Reshaping a minibinder against a myosin light chain-like protein

The starting design is a 79-residue minibinder that lays two helices against an arthropod nonmuscle myosin essential light chain-like protein. Its first helix mainly meets the target's N-terminal portion, while its second follows a hydrophobic surface with acidic edges in the C-terminal portion.

Target sequence: MEFQEAFSLFDNRGDGKINVSQLGDVLRALGQNPTEAEVKKCCNQLRPEDRIGFDVFLPILQTVSKNRCTDTAEDFVEGLRHFDKDGSGFISSAELRHLLTTLGEKLTDDEVEQLLANQEDSQGNVNYEDFVRMVMNG

Starting binder: PSFAEAKLRRRARINRDFSEAMERIDAAAADPSSGFSPEELFRMRLEAQVQHLVRLYRFQRRVRRAERRRRRRRRRRRQ

Predicted starting complex, target first:
């Protein structure tokens, strides 16, 4: 989906603009994970009731997308690297299954089998960078 | 709302909930009086990250199922 097309779906007035108060959620709809502090920094000269067009929105999206501290995939990879003591780039499939079935909103065993179906190598290991990218990018 | 709009709004909610969770954990890490150890903070972050991944996976699967149903209904109308 084109960024402009997605932006226009949040334009409830049909005037080519969105409210500044919507900025964070439009960015998040397009795959970004800015904190509220980061969003406020991008628009600190504007009031929440002000409206911005796509020509103002697109540079904000580009700046946020370059900010590595909001890259969810890289953050998750760094977390999984904790379990990769050899620095090999791999973790055991058993460890990954354990994490996915015991943390957060816990995947079912069937969901884990579906998710890992083509990710485990012949040694029973998973390249966790590839796994994270596959899930996060869908 | 359209299917495309509903999909974007749900993705935004999943990502907002994750960002808010990580912001709370970052605030706890920056506050010396919080009393969380580095290992406790690491586990809290990992928990939030796994939850976000699970929600994204289930969301993407739901979207793919809905897209297949919409395509099948369109083919039936043409027949």
């Amino acid at each position: 989906m084109e960024f402009q097309e997605a932006f226009s779906l949040f334009d409830n007035r049909g005037d080519g603009k969105i409210n500044v108060s919507q900025l964070g959620d439009v960015l998040r709809a397009l795959g970004q994970n800015p904190t509220e502090a980061e969003v406020k920094k991008c628009c600190n000269q504007l009031r929440p009731e002000d409206r911005i067009g796509f020509d103002v929105f697109l540079p904000i999206l580009q700046t946020v997308s370059k900010n590595r501290c909001t890259d969810t995939a890289e953050d998750f990879v760094e977390g999984l690297r904790h379990f990769d003591k050899d620095g090999s780039g791999f973790i055991s499939s058993a460890e990954l299954r354990h994490l996915l079935t015991t943390l957060g909103e816990k995947l079912t065993d069937d969901e884990v089998e579906q998710l890992l179906a083509n990710q485990e190598d012949s040694q029973g290991n998973v390249n966790y960078e590839d796994f994270v990218r596959m899930v996060m990018n869908g | 709302p359209s299917f495309a709009e509903a999909k974007l709004r749900r993705r935004a909610r999943i990502n907002r909930d994750f960002s808010e969770a990580m912001e709370r954990i970052d605030a706890a890490a920056a506050d010396p009086s919080s009393g969380f150890s580095p290992e406790e903070l690491f586990r809290m972050r990992l928990e939030a990250q796994v939850q976000h991944l699970v929600r994204l996976y289930r969301f993407q699967r739901r979207v793919r199922r809905a897209e297949r149903r919409r395509r099948r209904r369109r083919r039936r109308r043409r027949q």

All structures and binding effects here come from computation rather than experiment. Each candidate is made from the running best, and its replacements carry forward only if they improve on it.

Q49H changes the binder's second-helix Gln49, which touches target Phe76 and hydrogen-bonds to the backbone of Asp75. Its predicted effect: favorable for binding. Histidine rests against both residues and hydrogen-bonds to Asp75, so its flat, polar ring probably suits this mixed surface. This candidate becomes the running best.

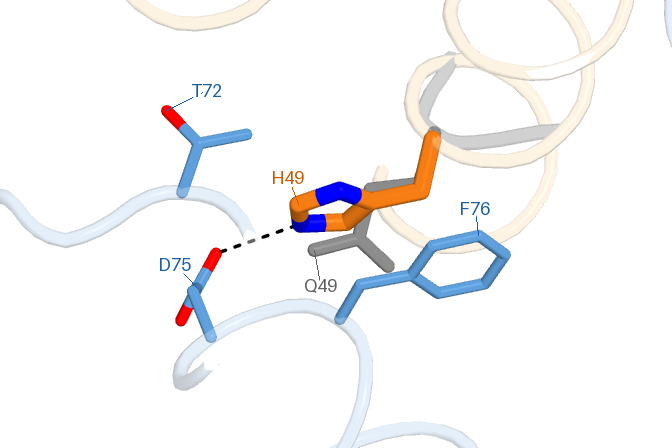
Q49H beside target Thr72, Asp75 and Phe76, with the old side chain gray, the new one orange and target residues blue. Only one of the repeated predictions is pictured each time, with dashes for its possible hydrogen bonds; the text counts only contacts that most of the models share.

H49Q+Q60R removes that histidine and replaces binder Gln60, which meets target Gly138 and the backbone of Val135. Seemingly, this variant's predicted affinity is far lower than the running best's. Arginine adds a backbone hydrogen bond to target Met136, but binder Arg55 loses its salt bridge to target Glu105. The drop suggests a cost beyond losing histidine.

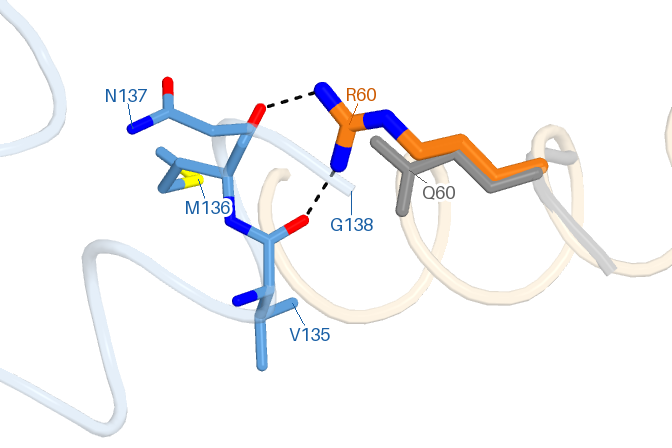
Q60R beside target Val135, Met136, Asn137 and Gly138.

L8A+L53E replaces binder Leu8, which touches target Ala6, Phe10 and Ala29, and binder Leu53, nestled among target Phe76, Phe131 and Val135. Put simply, the pair is predicted to make this binder stick less tightly. Alanine only grazes the target, glutamate lies against target Val135 and Gly138, and the binder shifts. Lost packing or charge in a hydrophobic patch could be responsible.

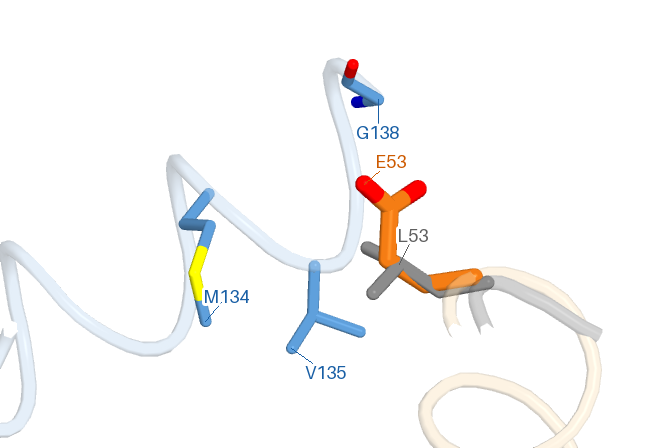
L53E near target Met134, Val135 and Gly138, with the old binder laid onto the new pose.

S2I+R16W changes the binder's loop residue Ser2, which brushes target Leu9, and its first-helix Arg16, which pairs with target Asp25. Predicted effect: unfavorable for binding. Isoleucine finds no steady partner, while tryptophan touches target Arg28 and hydrogen-bonds to Glu36. That bond may not repay the lost salt bridge.

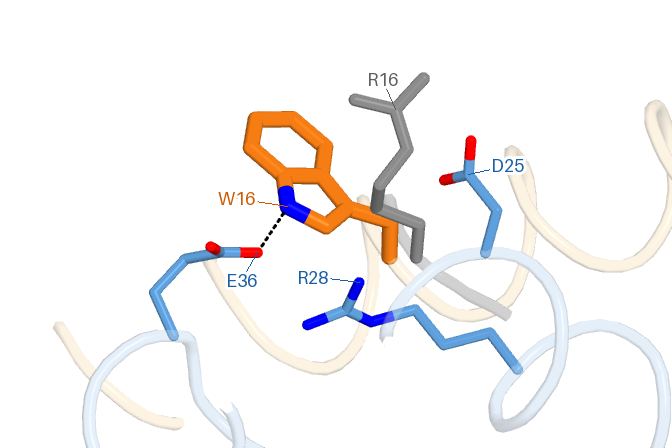
R16W beside target Asp25, Arg28 and Glu36.

E47D shortens binder Glu47, which hydrogen-bonds to the backbone of target Gly104. Seemingly, the variant's modelled affinity is about the same. Aspartate keeps the bond, suggesting that either length reaches this loop.

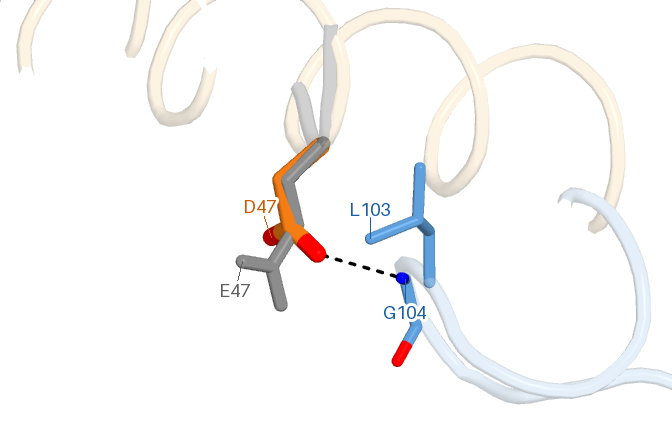
E47D beside target Leu103 and Gly104.

R55Y replaces binder Arg55, a salt-bridge partner of target Glu105. Put simply, the binder is expected to stick much as before. Tyrosine touches and hydrogen-bonds to the same glutamate, perhaps compensating, although binder Arg58 also loses its bridge there.

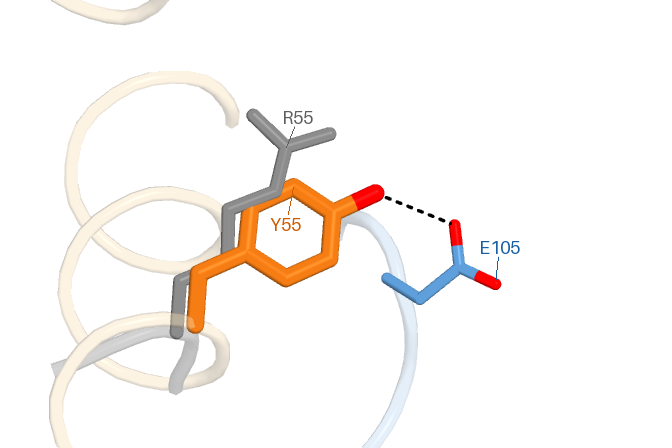
R55Y beside target Glu105.

A4L+Y57W enlarges binder Ala4, which skims target Met1 and Leu9, and binder Tyr57, which lies against target Glu111 and Leu115. Predicted effect: favorable for binding. Leucine settles against target Glu5 and Leu9, and tryptophan spans target Leu107, Glu111, Gln114 and Leu115. Either may help by burying more surface, and both join Q49H in the running best.

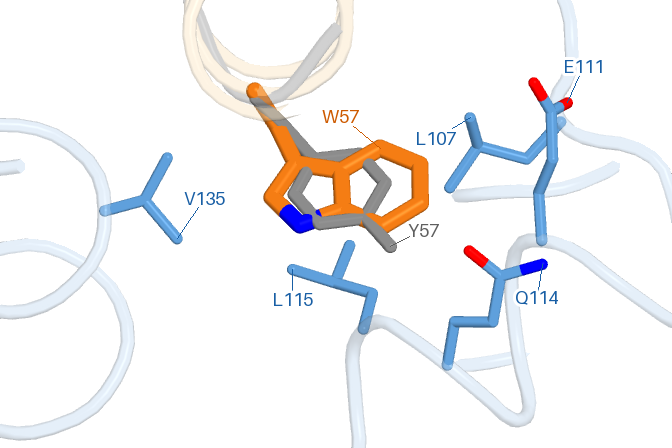
Y57W among target Leu107, Glu111, Gln114, Leu115 and Val135.

R43I+R55N removes binder Arg43, in faint contact with target Leu103, and binder Arg55, paired with target Glu105. Seemingly, the computed affinity is about level with the running best's. Isoleucine makes no lasting contact and asparagine hardly reaches the glutamate, again suggesting that this salt bridge is dispensable.

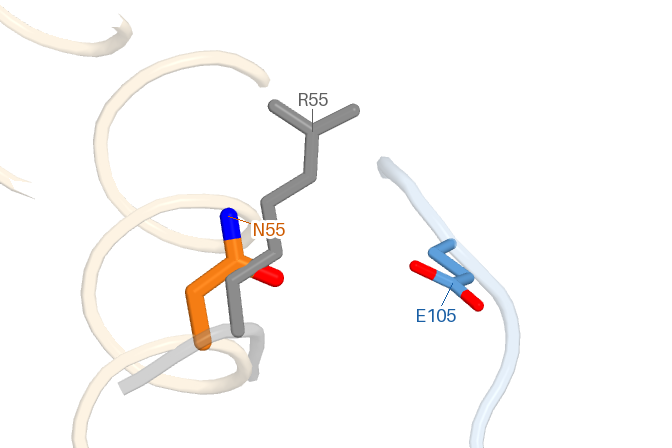
R55N beside target Glu105.

F42I+H52L changes binder Phe42, which covers target Gly79 and His82, and binder His52, loosely adjoining target Asn33, Thr72 and Met136. Put simply, the binder is predicted to stick far less tightly. Leucine meets target Met136, but isoleucine misses Gly79, and contacts with the target's Gly104 and Glu105 disappear. A flat ring may cover a helical glycine better than a branched side chain, though neither replacement is tested alone.

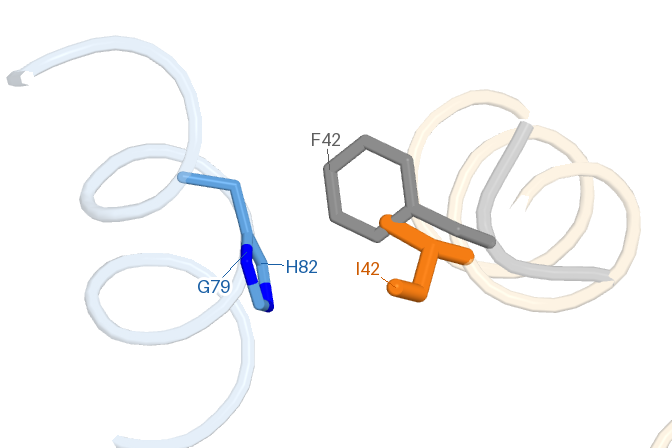
F42I beside target Gly79 and His82.

W57M replaces the binder tryptophan that spans target Leu107, Glu111, Gln114 and Leu115. Predicted effect: unfavorable for binding. Methionine merely brushes target Gln114, probably because a slender, flexible chain cannot cover what the broad ring does.

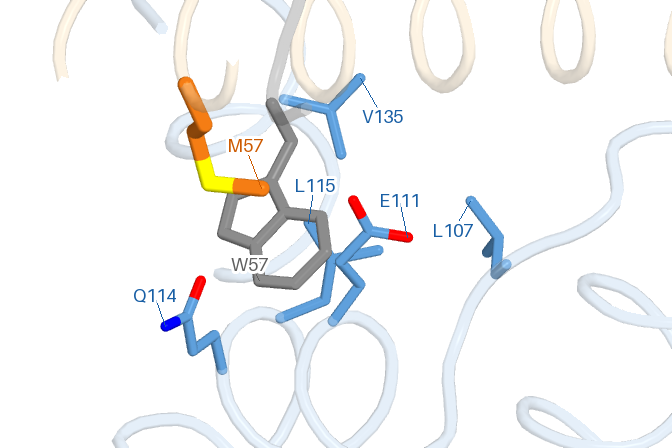
W57M among target Leu107, Glu111, Gln114, Leu115 and Val135.

Q51D alters binder Gln51, which rests along target Gly104 and Glu105. Seemingly, the predicted affinity is about the same. Aspartate hydrogen-bonds to that glutamate's backbone but brings like charges close together, so gain and penalty may cancel.

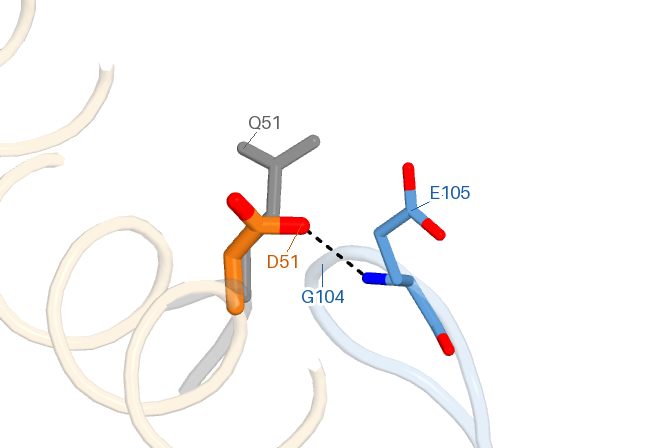
Q51D beside target Gly104 and Glu105.

L46F+R61Y replaces binder Leu46, set among target Phe76, Phe83 and Leu103, and binder Arg61, which pairs with target Glu111 and hydrogen-bonds to Gln114. Put simply, the pair is expected to loosen binding. Phenylalanine additionally reaches target Gly79, Leu80 and Leu99, and tyrosine hydrogen-bonds to target Asp110. Losing the arginine's salt bridge and the contacts with target Gly104 may outweigh these gains, even though binder Arg62 takes up a bridge to target Glu111.

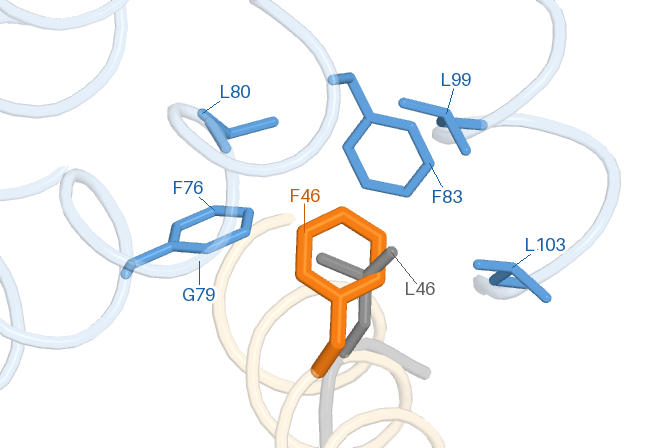
L46F among target Phe76, Gly79, Leu80, Phe83, Leu99 and Leu103.

M22I+L53Q changes binder Met22, which grazes target Asp75, and binder Leu53, now against target Phe76, Phe131, Val132 and Val135. Predicted effect: roughly neutral for binding. Isoleucine skims target Asp71, and glutamine meets target Val135 and Gly138 as the binder repositions. New contacts from binder Phe42 to target Phe76 and Leu80 may offset the lost packing.

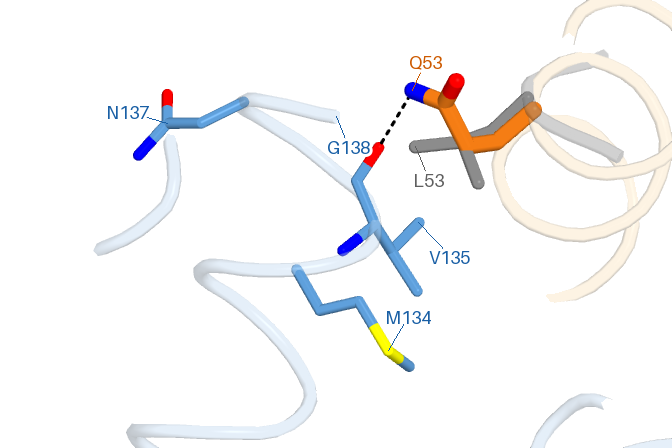
L53Q near target Met134, Val135, Asn137 and Gly138, with the old binder laid onto the new pose.

F18Q replaces the binder's first-helix Phe18, which leans on target Asn33 and Thr72. Seemingly, the modelled affinity hardly changes. Glutamine scarcely reaches either residue, implying that the ring contributes little.

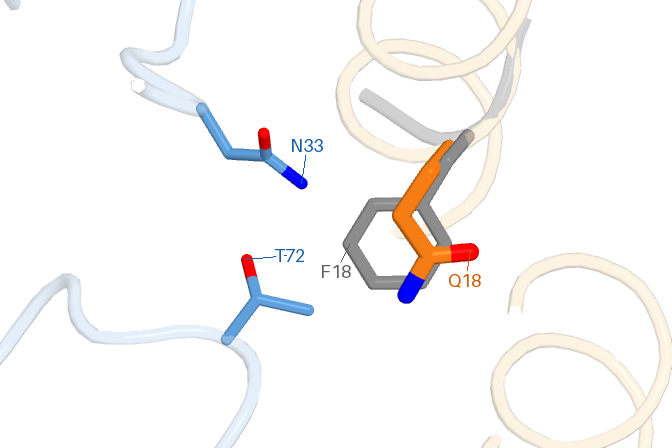
F18Q beside target Asn33 and Thr72.

S19V removes binder Ser19, which hydrogen-bonds to the backbone of target Asn33. Put simply, the binder is predicted to hold about as tightly as before. Valine lies against target Asn33 and Thr35, apparently an even trade of a polar bond for packing.

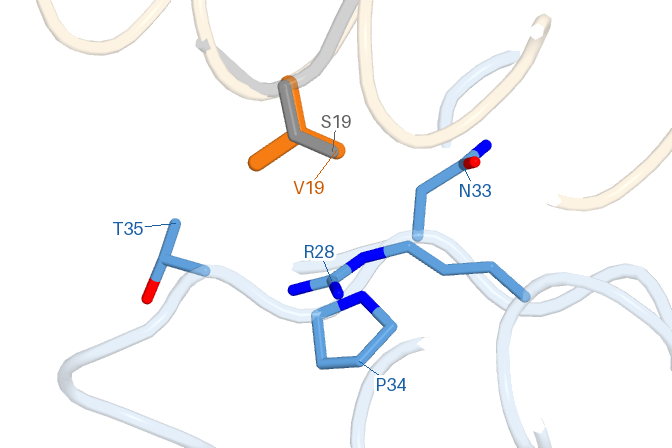
S19V beside target Arg28, Asn33, Pro34 and Thr35.

L4F enlarges binder Leu4, which touches target Glu5 and Leu9. Predicted effect: about neutral for binding. Phenylalanine also reaches target Glu2, but this charged edge probably offers a ring little reward.

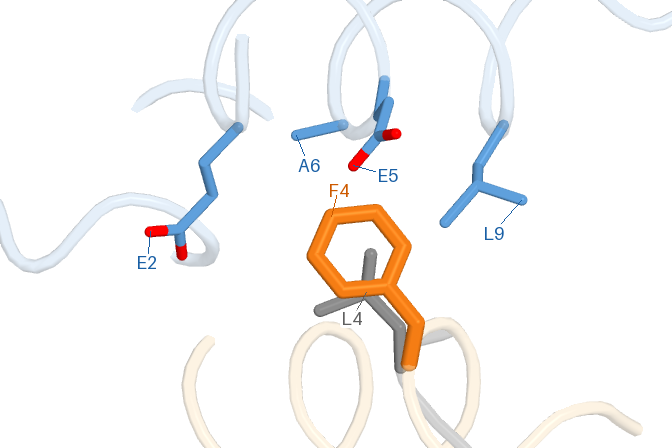
L4F beside target Glu2, Glu5, Ala6 and Leu9.

L53F+V54T changes binder Leu53, in the hydrophobic patch around target Phe76 and Phe131, and binder Val54, which touches target Leu107. Seemingly, this variant's predicted affinity is higher than the running best's. Phenylalanine keeps leucine's partners and adds target Leu100 and Met136. Threonine, shaped like valine but bearing a hydroxyl, keeps target Leu107 and hydrogen-bonds to the backbone of Glu105. Fuller packing, the new bond or both may explain the gain, and both replacements carry forward.

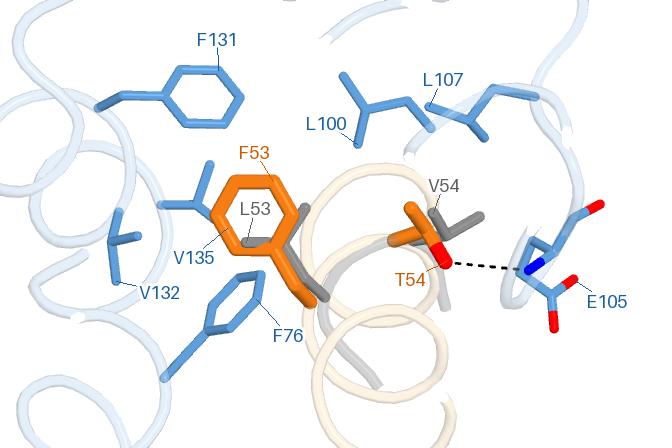
L53F+V54T among target Phe76, Leu100, Glu105, Leu107, Phe131, Val132 and Val135.

W57M is tried on this new background, where binder Trp57 also touches target Val135. Put simply, the replacement is predicted to make the binder stick far less tightly. Methionine retains target Leu107, Leu115 and Val135 but misses Glu111 and Gln114, suggesting that the ring's breadth matters beyond hydrophobicity alone.

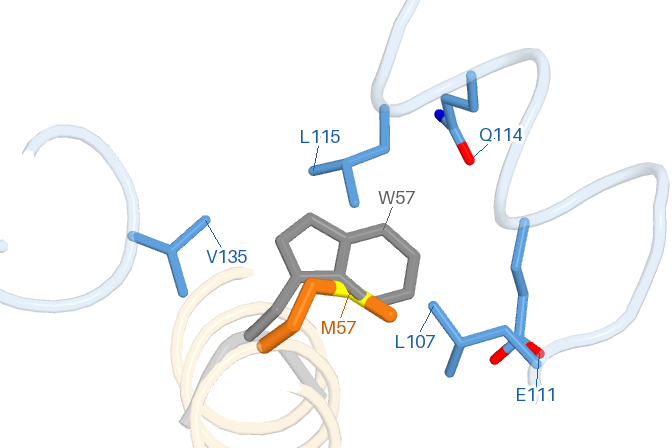
W57M beside target Leu107, Glu111, Gln114, Leu115 and Val135.

L4F+A12L enlarges binder Leu4, beside target Glu5 and Leu9, and binder Ala12, against target Asp25, Arg28 and Ala29. Predicted effect: about neutral for binding. Phenylalanine adds target Glu2 and Ala6, while leucine exchanges target Arg28 for Phe10. The contacts do not explain why the extra coverage brings no gain.

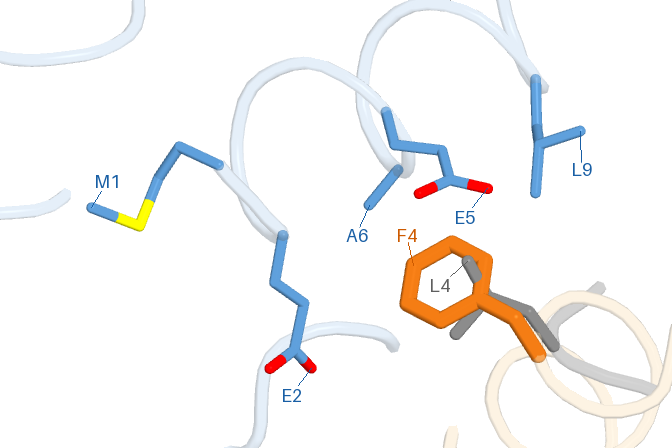
L4F beside target Met1, Glu2, Glu5, Ala6 and Leu9.

The best design overall carries A4L+Q49H+L53F+V54T+Y57W. It is predicted to bind far better than the start, with a confidently modelled interface.

Final binder: PSFLEAKLRRRARINRDFSEAMERIDAAAADPSSGFSPEELFRMRLEAHVQHFTRLWRFQRRVRRAERRRRRRRRRRRQ

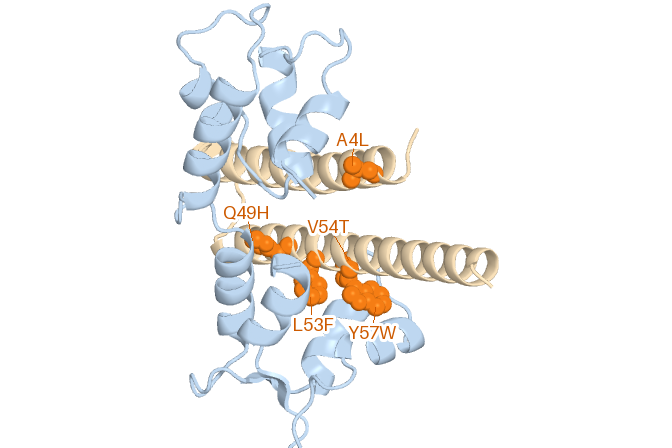
The final complex, with the target pale blue, the binder pale orange and side chains that differ from the start as orange spheres.

The predictions favor a binder whose second helix presents rings at particular sites. The clearest cases are histidine at position 49, against target Asp75 and Phe76, and tryptophan at 57, across the surface around target Leu115. Binder Phe53 and Thr54 are favored as a pair, combining hydrophobic filling with a backbone hydrogen bond. Leucine at binder position 4 is supported only alongside the tryptophan, and enlarging it adds nothing evident.

Less directly, paired replacements favor keeping binder Leu8, Phe42 and Leu46 for packing, Gln60 for its backbone hydrogen bond, and Arg16 and Arg61 opposite target Asp25 and Glu111, respectively. Binder positions 18, 19, 47, 51 and 55 tolerate the replacements tried. The predictions argue against methionine at 57 and, more tentatively, against negative charge at 53 or changes that sacrifice contact with the target's loop at Gly104 and Glu105.